A tryptophan on a loop of the target, a luciferase-like domain-containing protein, marked one side of a site built from helices and β-strands. The 63-residue minibinder met it with a helix and two strands. All structures and binding outcomes here were predicted by computation, and none was measured.

Target: MNVYWMWYLWGGLQSITQLEHRKFQMKYGVVMRTDIDLRTLPTLAYETEQAGWDGFFIWDGFLGPNPAVLLATVAMQTHRIRFGTMLTPPSRRRPWDLASEAATLDQLSNGRVILPFGLGAAEDLGFASVGEVTDRKLRAQLLDESIDILRGLWRGTPLTFDGNHYHIHGATLSVTPVQSPSIPIWVVGAWSREKSMRRVLRCDGIIPTKMTPDGSVGAC

Starting binder: MTPEELYEKQEEKYKKNKKPIEEIEKRLKENFKVEKINVSPWFEIDKEDNDVDLFLFVDVKEK

This is the structural model for those sequences.
């Protein structure tokens, strides 16, 4: 794995930000691909942190390396950098499993995990190959319910939730986040879409999707 | 905050920080053999101050 570009860019980023520090208030994150020797990932996370970056994010690829297991190694090898996936579609996860997983990572890292959520690629044939949900509207509904369930479980008190898809009766999560007020949830947002923007305003960050002239969103 | 206010804050922060974004893409293309580069602005929402903070994500695939 070649880490030279991360260190090279940091020298330039410091020059730009230091010269106009008060005018350019932004954070910098690396998106790390996981088609690498997985044993190098904790070292790459350490190097990214030492180079001065603010975030270390890995792909959550369907049928790929397990991101929670990888991020546990990141949590233990770093001390300042924030981390998460880029991006997790909650429609292919059980919300209670995701809630437990994220809270565990948050405790292991002393409050550095971020949960960026999206719907996944519409043309990802891997979803259909195992019977995962492919319909975009259904995936959006599952995303919305998952956000509510995650936040409910993270309170650490019994959750009763009766949605269109998930039905929970008095479930209590035994591991809770250490971040205050909670683990940040970032979501993909399309500015011209009312439902998308209502979701963004319920969350802690936005990943903007550009709209084409015909009203479609661009692929990442 | 309203959707319109969030959009205005987002655009304001993007325009203010456009220089570093453009320079990152330029430097990578000039100095490395890249197959793909994606430099994406994301925004954290500060609900207490009704403001956003820019988080720039860099994804590089070398040839």

Mutations are always in the binder, and the residues it contacts are the target's.

## Candidate 1

F32L, F55W and V60I were tried together. Loop residue F32 had touched target Y4, W5 and Y8; on the second strand, F55 lay against K27–G29, D54, G55 and W186, and V60 against W5. The predicted effect was neutral, so the starting design remained the current lead. W55 added target R82, while L32 and I60 touched only Y8. Gains and losses may have cancelled.

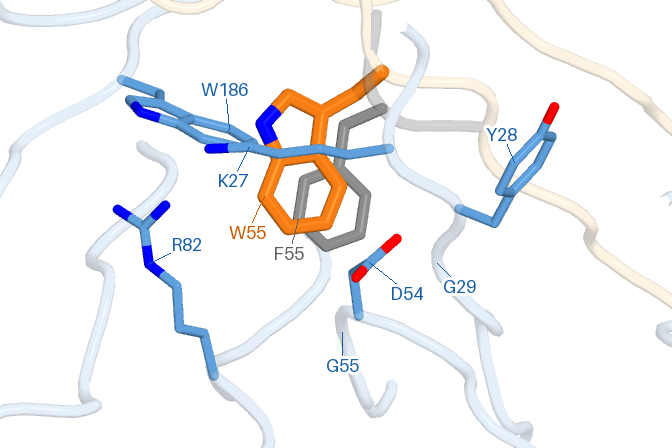
F55W near target K27, R82 and W186, with the old side chain gray, the new one orange and target residues blue. The close-ups each come from a single predicted structure, whose polar contacts are dashed; a bond that most other predictions lack is treated as absent in the text.

## Candidate 2

K19F and N31L altered the helix, and F32L the loop. K19 had grazed target E20, N31 hydrogen-bonded to Y8, and F32 touched Y4, W5 and Y8. The combination was computed to be strongly unfavorable. F19 still only grazed E20, L31 moved to G12, and L32 touched Y8 and L9. Since candidate 1 tolerated F32L, the lost hydrogen bond or an exposed F19 seemed likelier causes.

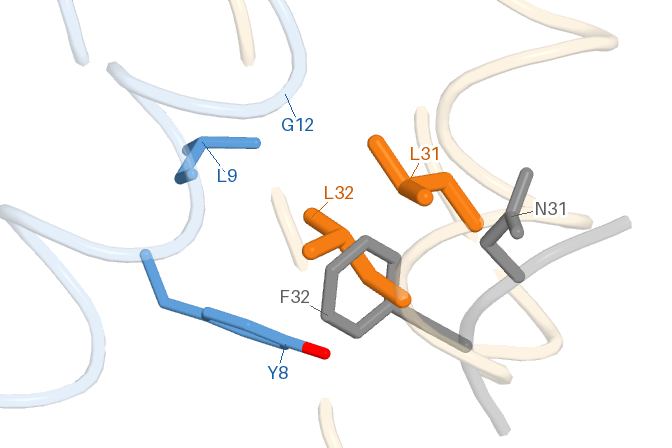
F32L and N31L near target Y8, L9 and G12, with the old binder overlaid on the new pose.

## Candidate 3

Q10L replaced a helix glutamine hydrogen-bonded to target W191, and I45L a first-strand residue against D204 and G205. This pair was expected to help and became the current lead. L10 packed against target W191, M197 and I206; L45 kept its backbone hydrogen bond to D204 and reached V200. Better coverage of this hydrophobic patch probably outweighed the lost glutamine bond.

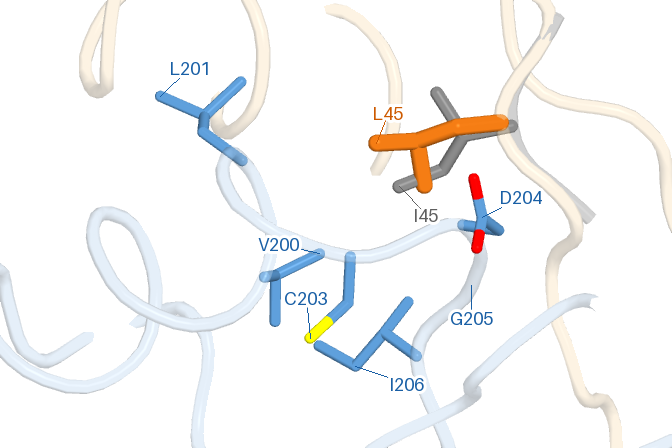
I45L beside target V200, D204 and G205.

## Candidate 4

Y7A, P20F and V60I came next. In the helix, Y7 had touched target W191 and S192, and P20 touched R22; V60 met M1 and L9. The predicted effect was positive, and all three were carried forward. A7 fitted against target W191 and M197, F20 spread over T17, E20 and M26, and I60 added W5. Removing a helix proline while burying more surface plausibly helped, though no mutation was isolated.

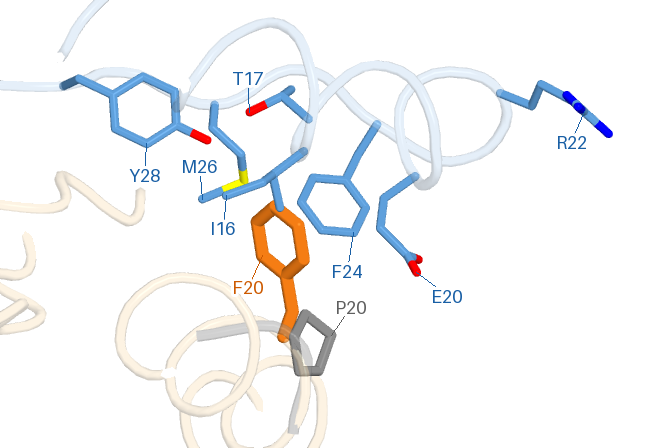
P20F among target T17, E20, R22 and M26.

## Candidate 5

W42I changed a first-strand residue resting on target M86, L87, P116, W186 and I207. It was computed to be favorable and joined the current lead. I42 kept only M86, W186 and I207, so added contact was not the explanation. A compact, β-branched side chain may have suited the strand and the available space better.

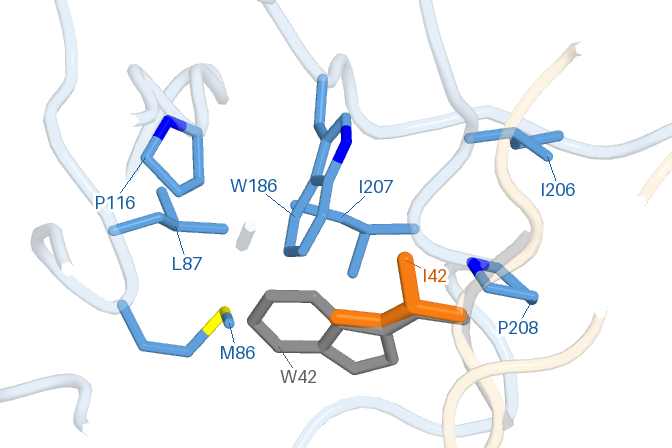
W42I near target M86, W186 and I207.

## Candidate 6

L10A, N17K and F43W were combined. L10 had covered target W191, M197 and I206, helix residue N17 hydrogen-bonded to R22, and first-strand F43 touched W191, I206 and P208. These were expected to hurt badly. A10 retained only W191, K17 traded the hydrogen bond for contact with F24 and M26, and W43 lost P208. Poorer hydrophobic filling was a likely contributor.

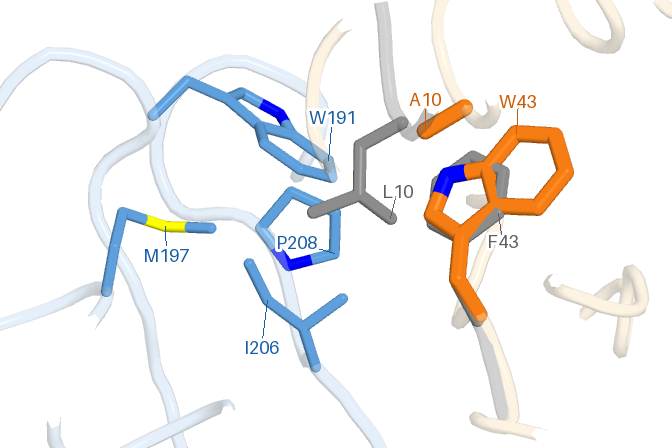
F43W and L10A near target W191, M197, I206 and P208.

## Candidate 7

L6Y, N38Y and F43R were applied. Helix residue L6 had rested on target M197, V200 and L201, first-strand N38 had no stable partner, and F43 lay on W191, I206 and P208. The predicted effect was strongly negative. No reliable binding arrangement emerged, leaving the cause uncertain, although burying arginine among nonpolar residues is usually costly.

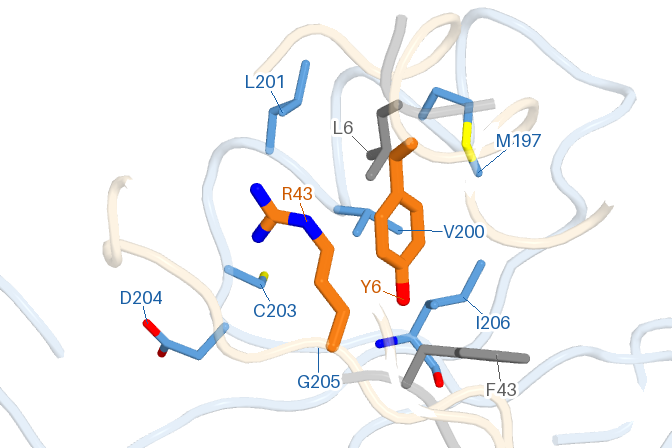
F43R and L6Y overlaid on the earlier pose, near target M197, L201 and I206.

## Candidate 8

L10M alone replaced the leucine against target W191, M197 and I206. It was computed to be unfavorable. M10 lost M197, and binder A7 lost both W191 and M197. Branched leucine apparently seated the helix better than flexible methionine did.

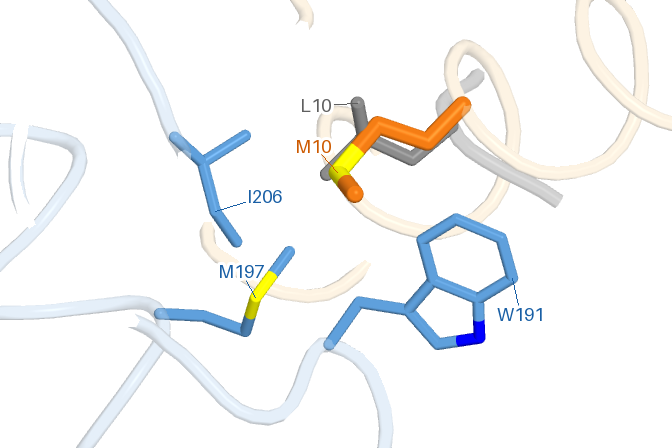
L10M beside target W191, M197 and I206.

## Candidate 9

F57N removed a second-strand ring that touched target G29, V31, F57, M86 and W186. Little change was expected, and the current lead stood. N57 lost M86 and W186, while binder F55 picked up target G29 and F57, perhaps compensating.

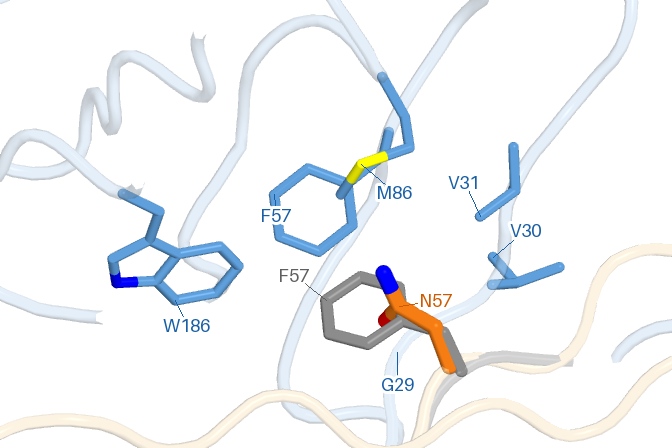
Binder F57N near target V31, F57, M86 and W186.

## Candidate 10

L10M was paired with L54F on the second strand. L10 had contacted target W191, M197 and I206, and L54 touched M26. The pair was expected to hurt. F54 kept M26 and gained a backbone hydrogen bond to K27, but M10, despite reaching P208, again lost M197. As in candidate 8, the methionine could account for the decline.

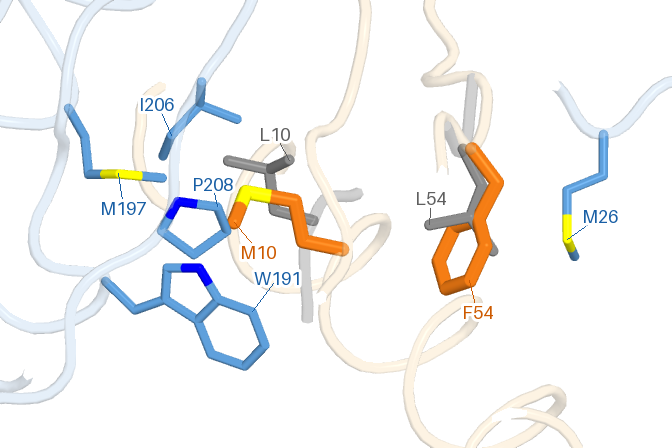
L10M and L54F with target M26, W191, M197 and I206.

## Candidate 11

P3Q, F20V and N38L followed. Early in the helix, P3 had touched target R198 and L201; F20 covered T17, E20, R22 and M26, and N38 lacked a partner. The predicted effect was negative. Q3 added M197, but neither V20 nor L38 held a lasting contact. Valine was probably too short to replace the ring.

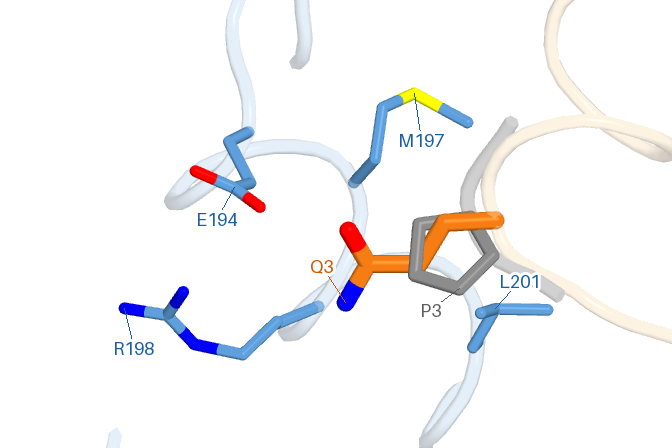
P3Q near target M197, R198 and L201.

## Candidate 12

L56Q, F57Y and E62D changed the second strand and tail. L56 had packed against target M26 and Y28, binder F57 against a patch including M86 and W186, and E62 hydrogen-bonded to W5. Together they were computed to be unfavorable. Q56 kept its backbone bonds but lost M26, Y57 retained only G29 and V31, and D62 disengaged. Binder D59 also lost its salt bridge to target R33, so several losses may have added up.

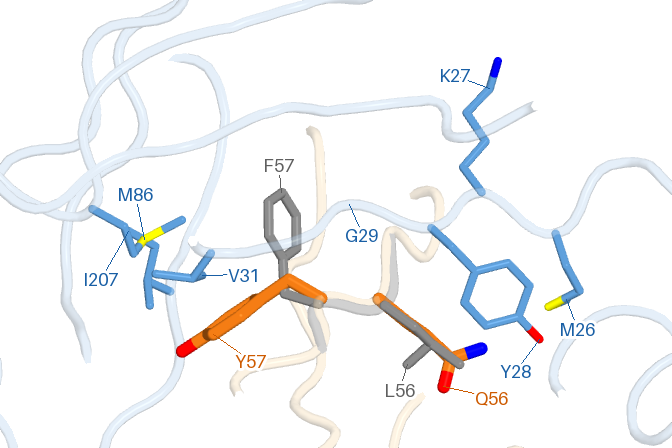
F57Y and L56Q near target M26, Y28, V31 and M86.

## Candidate 13

F32Q, S40P and F43Y were introduced. F32 had touched target W5, Y8 and L9, first-strand S40 made no consistent contact, and F43 met W191, I206 and P208. The set was expected to hurt greatly. The binder could not be placed with confidence. Polar groups at nonpolar sites and a proline within a strand were both plausible causes.

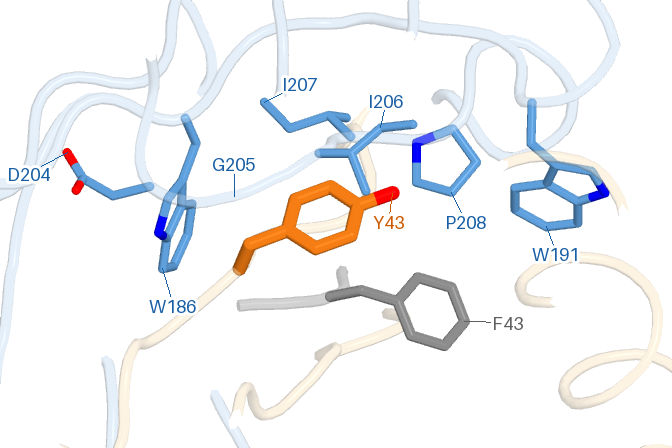
F43Y overlaid on the earlier pose, near target W191, I206 and P208.

## Candidate 14

F43H, F57Y and D59E altered both strands. F43 had contacted target W191, I206 and P208, binder F57 lay by V31, M86 and W186, and D59 formed a salt bridge with R33. The predicted effect was negative and large. H43 kept only I206, Y57 lost W186 and target F57, and E59 missed the salt bridge. Given the tolerance of F57N, the changes at 43 and 59 were more suspect.

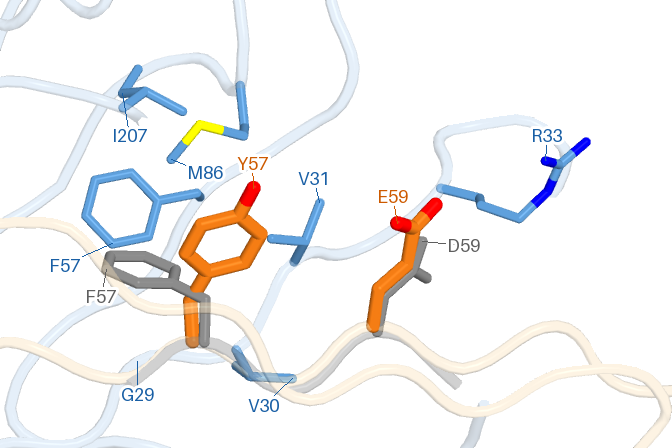
F57Y and D59E near target V31, R33 and M86.

## Candidate 15

N17Y replaced the residue hydrogen-bonded to target R22, and L56F the one against M26 and Y28. This was computed to be highly unfavorable. F56 preserved the leucine's contacts, but Y17 shifted to target F24, and binder F20 also lost R22. Releasing R22 may have mattered, as in candidate 6, though crowding at 56 remained possible.

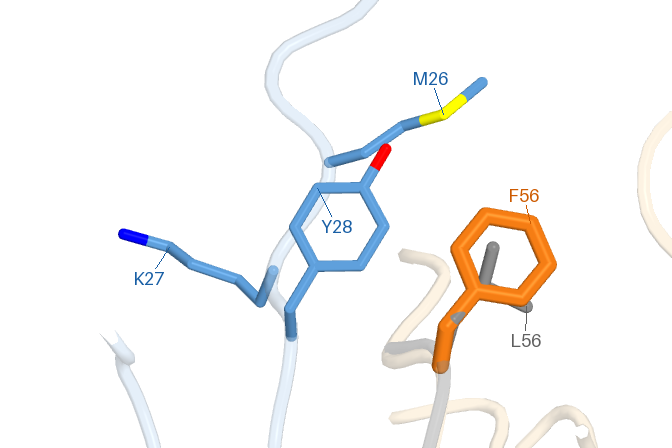
L56F beside target M26, K27 and Y28.

## What the predictions favor

Candidate 5 was the best design overall. It carried Y7A, Q10L, P20F, W42I, I45L and V60I, and was predicted to bind far better than the start, with a confidently modelled interface.

Final binder: MTPEELAEKLEEKYKKNKKFIEEIEKRLKENFKVEKINVSPIFELDKEDNDVDLFLFVDIKEK

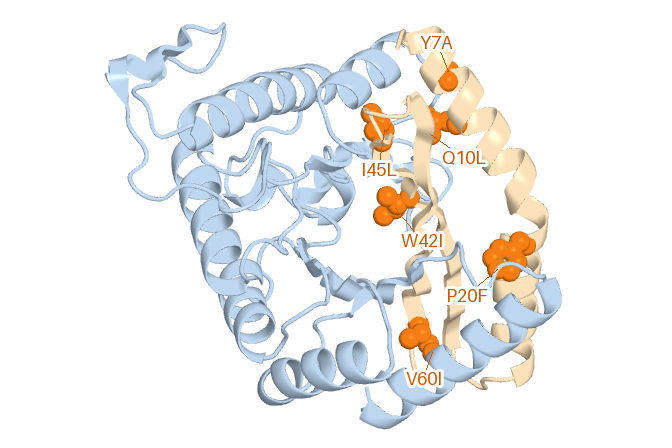
The final complex, with the target pale blue, the binder pale orange and side chains changed from the start as orange spheres.

The predictions favored backbone pairing on both sides of the site: binder 43 and 45 with target I206 and D204, and binder 56 and 58 with K27, G29 and V31. Around target W191, M197, V200 and I206, they favored fitted nonpolar side chains: leucine at binder 6, 10 and 45, alanine at 7 and phenylalanine at 43. Isoleucine beat tryptophan at 42, and a ring at 20 covered target M26. Binder N17 and D59 supplied polar links to target R22 and R33, while 57 tolerated asparagine.

Only the preferences at 42 and for leucine over methionine at 10 were shown by single mutations. On the weaker evidence of combinations, the predictions argued against replacing F43 or N17, shrinking L10 or F20, and breaking the D59 salt bridge.